The target was a protein adenylyltransferase, or possibly one domain of it: MITLEDARRVIREHFDELRKLYGVKDIEIFGSYARNEQRTDSDLDLLVEFEQPVGLLTISMLQVHLSELLGVEVDVVPKNSLRKELWDEVSREAVKV

The starting binder was a nanobody, numbered here sequentially along its chain: QVQLVESGGGSVQAGGSLRLSCAASGSTSSIIAMGWFRQAPGKEREGVAALMPKYGLTYYANSVKGRFTVSLDNAKNTVYLQMNSLKPEDTALYYCAAATSKVRRALAPSQYDYWGQGTQVTVSA

Co-folded model of the target and the binder:
């Protein structure tokens, strides 16, 4: 696993590319990485807002792109797909990239 | 096309330190990641520490975080593993590995294309 700060730094450095290729508007980190509780096999959980609605292929391509960039598995959750019962929990721990 | 040679293994008492070295030669410009892996008798090979130098990323298994440090000397094409506060549980054959393909899990052995012969580390109680 990498540190939260390294993940944030590298994603920021590539943000223009992510916006251009995938329509990314905003990225937040949540889950174990946001709590600094990540383990060797933990995925990096990202909450992603898109400029326009995107399909599963775009989400998959973004996941692969970020996983190869960061050397860890990335799980992308579109912000509009977040279940209502998880909103409070995720909002409290989410860290803006 | 990449050759890896480990050195620096040996026997130490618990609480001691060792520094492993891995010299890379051949097509080293194609290397995306380098890592240290270990295998104890009867166990699966596991990732210990790795680095992806392009963006300054380093990776550590939970069991070694805070005790081990991976670093790279680009001029010598050599990666190091500084192992401090060694425990008997760290006893294993340690391997250096390099990846020249894209890497999605830097501590997963399956991501690595080239492997050294290994160097033994033994930590006595």
């Amino acid at each position: 696993m990498i540190t939260l700060e390294d993940a944030r730094r590298v994603i920021r450095e590539h943000f223009d590319e992510l916006r251009k290729l995938y329509g990314v508007k905003d990225i937040e980190i949540f889950g174990s990485y946001a709590r600094n509780e990540q383990r060797t096999d933990s995925d990096l959980d990202l909450l992603v807002e898109f400029e326009q609605p995107v399909g599963l292929l775009t989400i998959s391509m973004l996941q692969v792109h970020l996983s190869e960039l960061l050397g860890v598995e990335v799980d992308v959750v579109p912000k509009n797909s977040l279940r209502k019962e998880l909103w409070d929990e995720v909002s409290r721990e989410a860290v803006k990239v | 096309q990449v050759q890896l040679v480990e050195s620096g293994g040996g026997s130490v008492q618990a609480g001691g330190s060792l520094r492993l070295s891995c010299a890379a030669s051949g097509s080293t410009s194609s290397i995306i990641a380098m890592g240290w892996f270990r295998q104890a008798p009867g166990k699966e090979r596991e990732g210990v520490a790795a680095l992806m130098p392009k963006y300054g990323l380093t990776y550590y298994a939970n069991s070694v975080k805070g005790r081990f440090t991976v670093s790279l000397d680009n001029a010598k094409n050599t990666v190091y593993l500084q192992m401090n506060s060694l425990k008997p549980e760290d006893t294993a054959l340690y391997y250096c590995a390099a990846a020249t393909s894209k890497v999605r899990r830097a501590l997963a052995p399956s991501q690595y294309d080239y492997w050294g012969q290994g160097t033994q580390v033994t930590v006595s109680a």

The site on the target combined two helices, one carrying D6, R9, V10 and H14 and the other S67 to L70, with loops at M1 to I2, Q38 to T40 and G71 to E73. The nanobody's CDR2 lay over the hydrophobic residues I2, V10, L69 and L70, its CDR3 faced the acidic E68 and E73, and its framework residue N62 reached the loop around T40. All structures and binding outcomes here are computed predictions, with no affinity measurements behind them.

## Round 1: positions 34, 55 and 58

Changing M to Y at position 34, Y to N at position 55 and T to K at position 58 was predicted to stabilize the complex. In CDR2, the binder's Y55 had packed against target H14 and L69 and hydrogen-bonded to H14. The smaller N55 instead bonded to the L69 backbone, while its own backbone still held target R9. Position 34, in CDR1, made no lasting contact, and position 58 only grazed target M1 and I2. No mutation could be credited individually, and all three entered the working design.

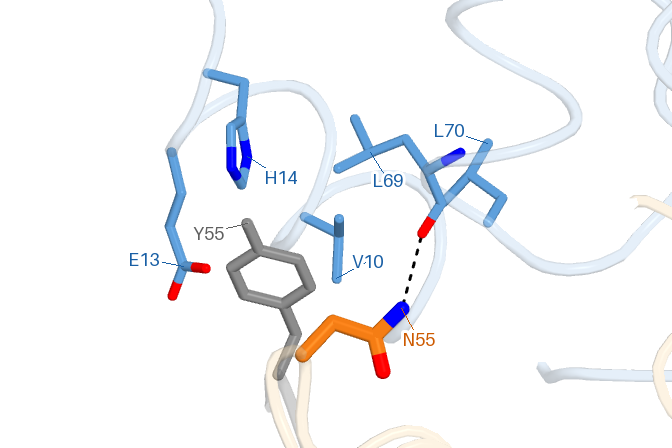
Y to N at position 55, with the old side chain in gray, the new in orange, and target V10, H14 and L69 in blue. Dashes in these pictures mark polar contacts in a single prediction; the description keeps to bonds found in a majority of the models.

## Round 2: positions 57, 58 and 106

L to S at position 57, K to G at position 58 and A to T at position 106 were together predicted to destabilize the complex. The binder's L57 had covered target I2, D6, V10 and L70. Serine added a hydrogen bond to R9 but left V10 and L70, plausibly a poor trade on a hydrophobic patch. Binder T106 kept the backbone bond to target G71, while N62 lost part of its hold on the T40 loop. The working design stayed as it was.

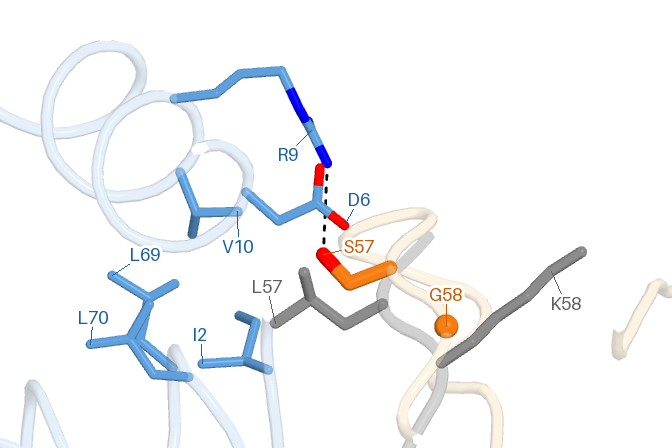
L to S at position 57 and K to G at position 58, near target I2, D6, R9, V10 and L70.

## Round 3: position 52

On its own, M to I at position 52 was predicted to destabilize the complex greatly, and it was set aside. Both side chains merely brushed the target near G71. Elsewhere, binder N62 lost hydrogen bonds to target T40, and R104 stopped packing on target E73. A branched side chain may have shifted its neighbors in this setting, but the direct contacts did not explain the result.

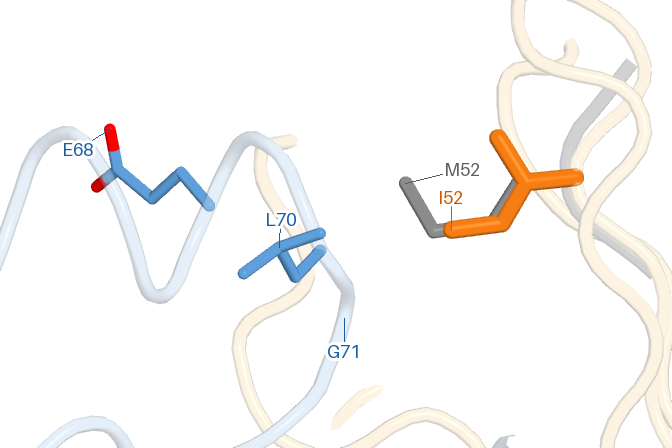
M to I at position 52, beside target E68, L70 and G71.

## Round 4: positions 59, 103 and 107

A large destabilization was predicted for Y to V at position 59, V to K at position 103 and L to S at position 107. The variant could not be placed reliably on the target and was dropped. The binder's Y59 had packed on target I2 and L70 to V72 and bonded to the L70 backbone, which valine's side chain cannot do. Binder L107 had rested on target T40, and V103 had made only glancing contact. Any of the three could have contributed.

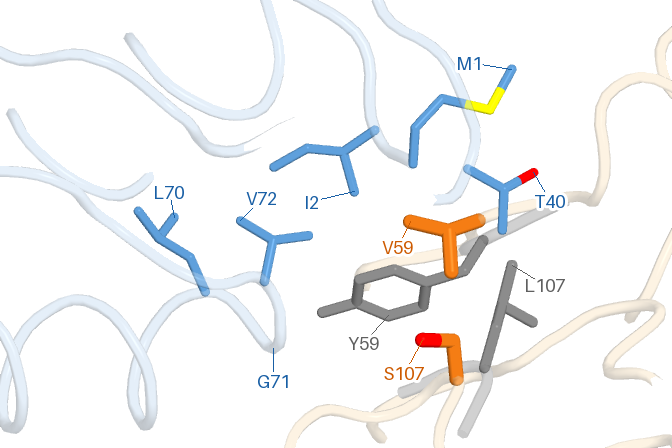
Y to V at position 59 and L to S at position 107, laid onto the earlier pose near target I2, T40 and L70.

## Round 5: positions 55, 104 and 107

Combining N to Y at position 55, R to L at position 104 and L to Q at position 107 was predicted to destabilize the complex. The binder's R104 had formed a salt bridge with target E73 and backbone bonds with V72 and E73. Leucine still packed on S67 and E68 but lost E73, which binder R105 now bridged instead. Y55 regained target H14, and Q107 bonded to the target's M1 backbone. Losing arginine beside an acidic surface was a plausible cost, and none of these mutations was kept.

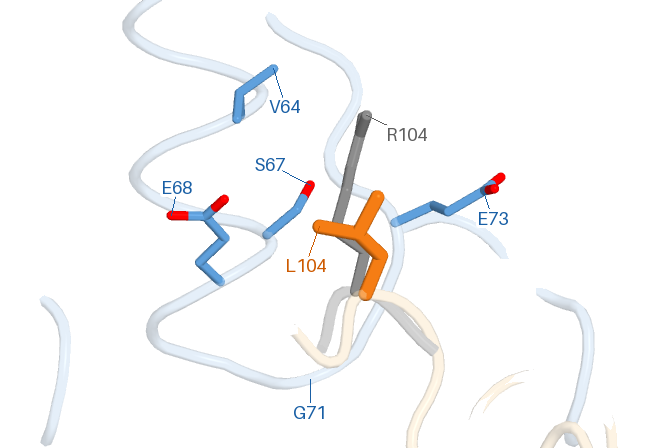
R to L at position 104, near target S67, E68 and E73.

## Round 6: positions 102, 104 and 105

With K to R at position 102 and R to N at positions 104 and 105, the complex was predicted to be far less stable. No dependable binding pose emerged, and the variant was discarded. These CDR3 residues had faced target E68 and E73, with K102 and R104 forming salt bridges. Position 102 stayed basic, but the short, neutral asparagines probably complemented the glutamates poorly.

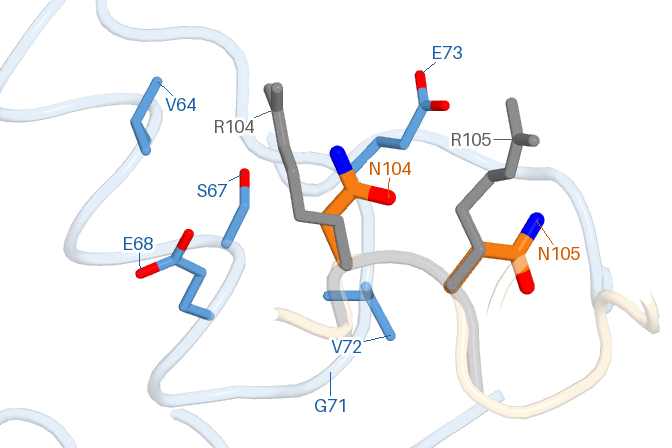
R to N at positions 104 and 105, near target E68, V72 and E73.

## Round 7: position 105

The single mutation R to Y at position 105 was predicted to destabilize the complex severely. The binder's R105 had packed against target E73, whereas the tyrosine variant had no trustworthy pose. Since nothing else changed, this suggested that a flexible, positive side chain suited that acidic spot better than an aromatic ring. The working design kept arginine.

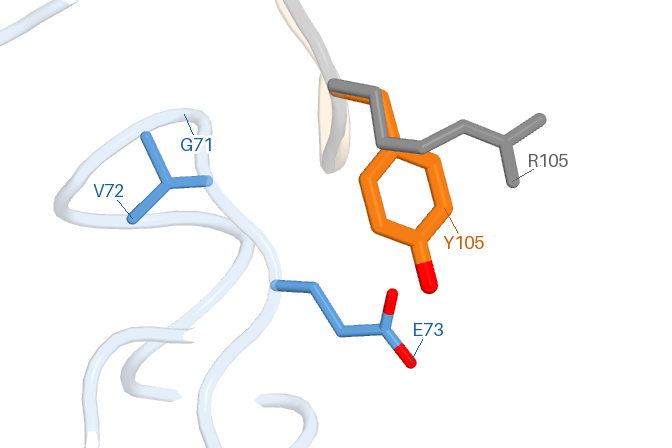
R to Y at position 105, beside target G71, V72 and E73.

## Round 8: positions 57, 58 and 104

L to Q at position 57, K to Q at position 58 and R to S at position 104 were predicted to destabilize the complex sharply. The binding geometry was left uncertain. The variant put a polar group where binder L57 had covered target V10 and L70, and removed the charge that paired with target E73. Either might have been costly, and the set was rejected.

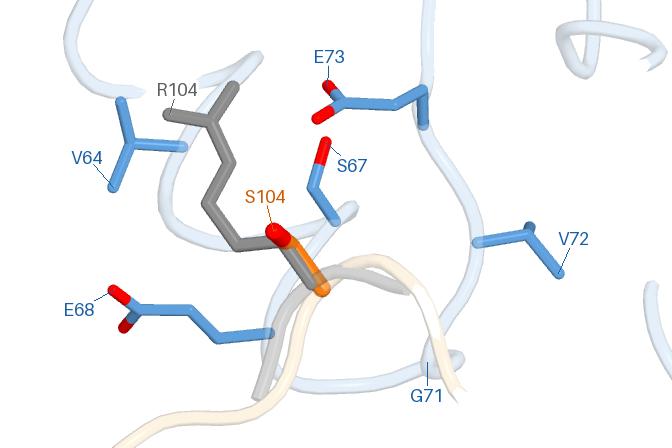
R to S at position 104, laid onto the earlier pose near target S67, E68 and E73.

## Round 9: position 55

Reverting N to Y at position 55 left the predicted stability about the same. Tyrosine recovered its packing on target H14 and L69 and its bond to H14, giving up the bond to the L69 backbone. The two arrangements appeared interchangeable, so this position alone was unlikely to explain round 1. The working design retained N55.

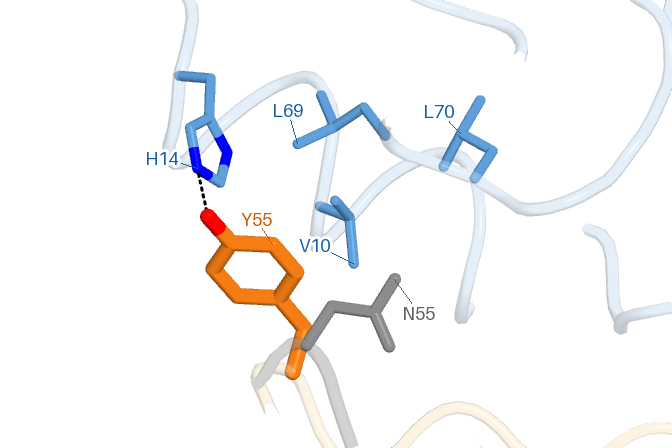
N to Y at position 55, near target V10, H14 and L69.

## Round 10: positions 55, 59 and 102

The prediction for N to G at position 55, Y to F at position 59 and K to E at position 102 was a strongly destabilized complex. Without a credible pose, only the chemistry offered clues. Glycine and phenylalanine lacked the groups that had bonded to the target's L69 and L70 backbone, and binder E102 would be expected to repel target E68. Nothing was carried forward.

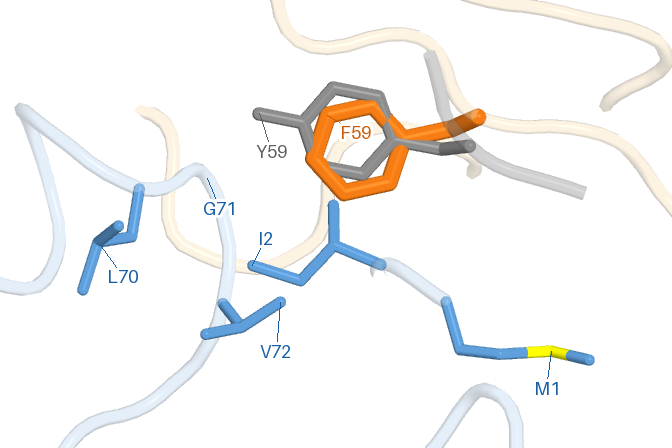
Y to F at position 59, near target I2, L70, G71 and V72.

## Round 11: position 107

L to M at position 107 was predicted neither to stabilize nor to destabilize the complex appreciably. Both hydrophobic side chains packed on target T40. Binder A106 gained packing on target G71, while N62 lost some contacts with target R39 and T40. The position seemed to tolerate a similar residue, and leucine stayed.

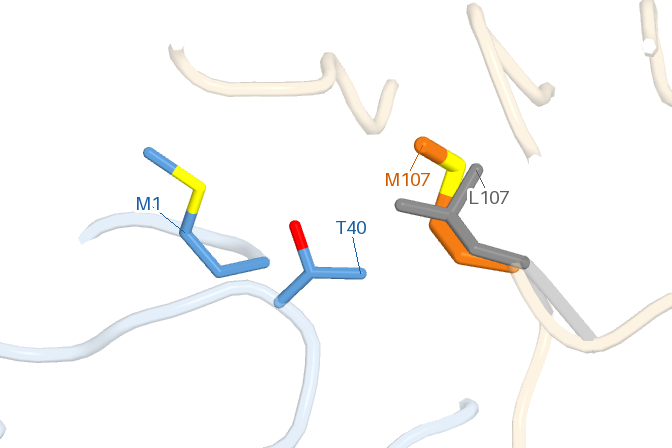
L to M at position 107, beside target M1 and T40.

## Round 12: positions 32, 55 and 56

Together, I to K at position 32, N to Y at position 55 and G to D at position 56 were predicted to destabilize the complex greatly. Binder K32 made no stable contact, D56 only skimmed target R9, and packing on target I2, L70 and E73 thinned. Y55 had been neutral alone, so suspicion fell on the other two, perhaps through altered loop shape, since glycine allows turns that other residues resist. The variant was not adopted.

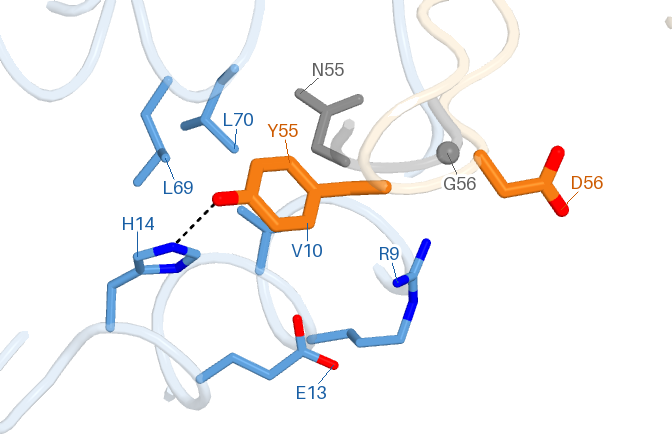
N to Y at position 55 and G to D at position 56, near target R9, H14 and L69.

## Round 13: positions 55, 58 and 113

Predicted stability was essentially unchanged by N to Y at position 55, K to T at position 58 and D to A at position 113. Binder Y55 returned to target H14, T58 grazed target M1 and I2, and position 113 made no steady contact. Undoing two of round 1's mutations at no evident cost hinted that Y34 helped indirectly, though A113 clouded the comparison. The working design was left alone.

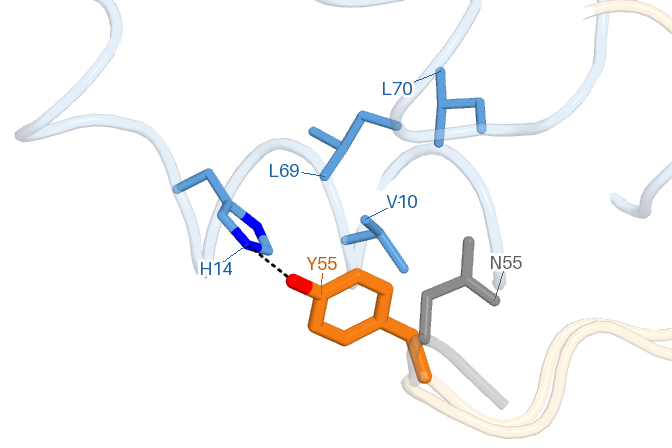
N to Y at position 55, with target H14, L69 and L70.

## Round 14: positions 58, 59 and 102

K to I at position 58, Y to V at position 59 and K to Y at position 102 gave a complex predicted to be heavily destabilized. Its pose was unreliable, and it went no further. As in round 4, valine could not supply binder Y59's hydrogen bond, and here the charge facing target E68 was gone too. Their shares could not be separated.

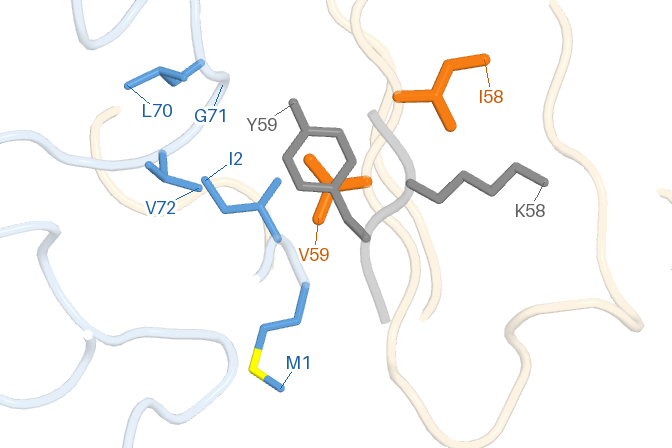
Y to V at position 59 and K to I at position 58, near target M1, I2 and L70.

## Round 15: positions 103, 104 and 107

Mutating V to K at position 103, R to Q at position 104 and L to K at position 107 was predicted to destabilize the complex badly. No convincing pose was found, although CDR3 had become more positive overall. Placement therefore seemed to matter more than net charge: glutamine could not form a salt bridge with target E73, and lysines replaced two hydrophobic residues. All three mutations were abandoned.

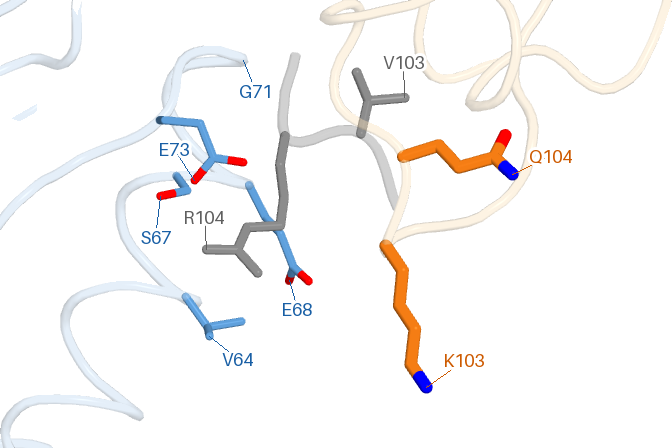
R to Q at position 104 and V to K at position 103, laid onto the earlier pose near target E68 and E73.

## Round 16: position 57

L to F at position 57 was predicted to destabilize the complex substantially. Phenylalanine touched the same target residues, I2, D6, V10 and L70, but binder Y59, N62 and R104 lost packing on target L70, M1 and E73, respectively. The ring may have been too bulky to let the rest of the interface settle. Leucine remained.

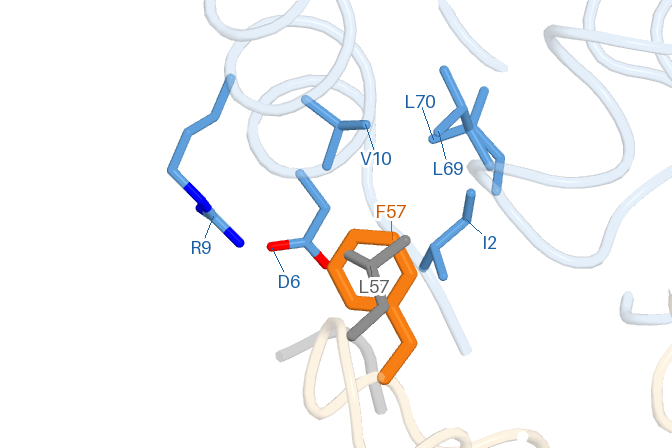
L to F at position 57, among target I2, D6, V10 and L70.

## Round 17: positions 52, 57 and 59

M to I at position 52, L to I at position 57 and Y to N at position 59 were predicted to stabilize the complex. Binder I57 preserved leucine's contacts. N59 gave up tyrosine's hold on target L70 and V72, instead bonding to the M1 and G71 backbone and packing on M1 and I2. Binder N62 gained packing on target T40 as L107 lost it. I52, still peripheral, had been harmful alone, so its effect apparently depended on its neighbors. The trio joined the working design.

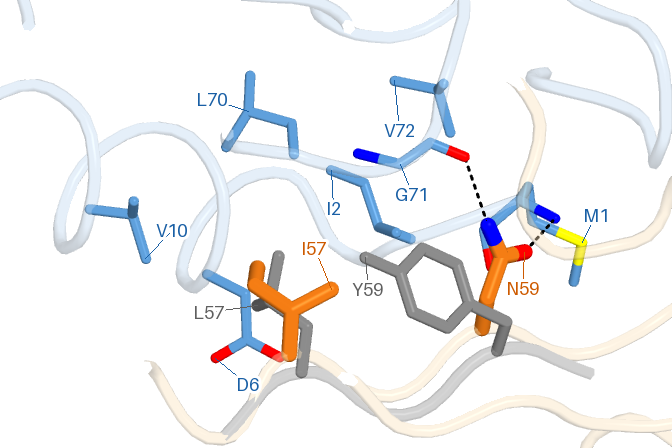
L to I at position 57 and Y to N at position 59, near target M1, I2, L70 and G71.

## Round 18: position 55

Lengthening N to Q at position 55 was predicted to stabilize the complex. Glutamine kept the backbone bond to target R9 and the packing on V10 that asparagine had by then acquired, and packed on L69 rather than bonding to its backbone. The extra methylene probably improved hydrophobic contact, even though binder N59 lost its bond to target G71. Q55 was carried forward.

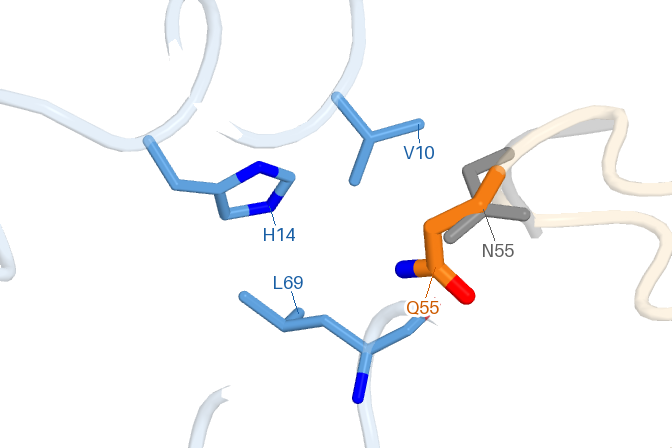
N to Q at position 55, near target V10, H14 and L69.

## Round 19: position 52

For I to L at position 52, no real change in stability was predicted. Both isomers lightly touched target E68 to G71. Binder Q55 gained a bond to the target's L69 backbone, while I57 lost packing on target D6. Isoleucine was retained.

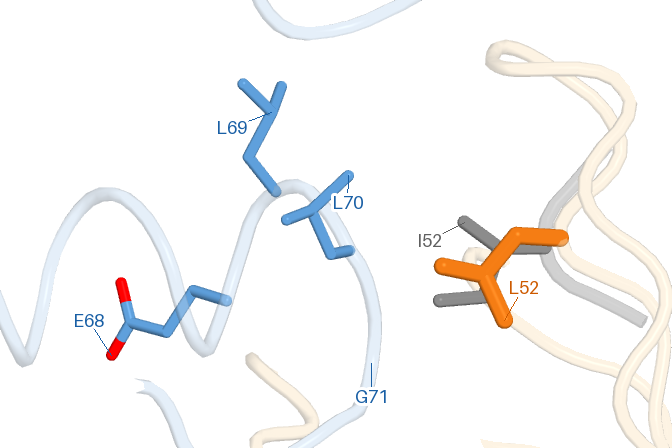
I to L at position 52, beside target E68, L69, L70 and G71.

## The final design and the target's preferences

The best design came from round 18: QVQLVESGGGSVQAGGSLRLSCAASGSTSSIIAYGWFRQAPGKEREGVAALIPKQGIKNYANSVKGRFTVSLDNAKNTVYLQMNSLKPEDTALYYCAAATSKVRRALAPSQYDYWGQGTQVTVSA

It differed from the start by Y34, I52, Q55, I57, K58 and N59, and was predicted to form a far more stable complex, with a confidently modelled interface.

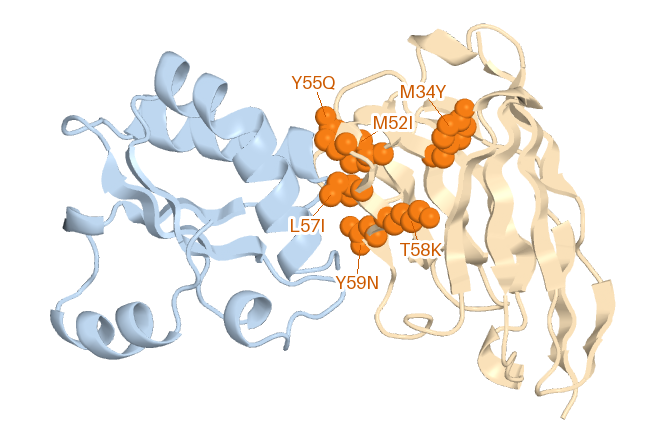
The final complex, with the target in pale blue, the binder in pale orange and the mutated side chains as orange spheres.

In CDR2, the predictions favored a medium-sized aliphatic residue at position 57, covering target I2, V10 and L70. Position 55 did best with glutamine, packing on target V10 and L69. Position 59 suited a side chain able to hydrogen-bond to the target's backbone, either tyrosine or, alongside I52 and I57, asparagine. In the framework, N62 held the target's T40 loop, while Y60 and K65 met target M1.

In CDR3, they favored long, basic side chains at positions 102, 104 and 105, with the clearest evidence at 105. In the final model, binder R105 formed a salt bridge with target D43, K102 and R104 packed on target E68, and the backbones of R104 and A106 paired with target G71 to E73.

The predictions argued against phenylalanine at 57, tyrosine at 105 and isoleucine at 52 without the accompanying CDR2 changes. More tentatively, since the evidence came from combined mutations, they disfavored polar residues at 57, valine at 59 and loss of positive charge facing the target's glutamates.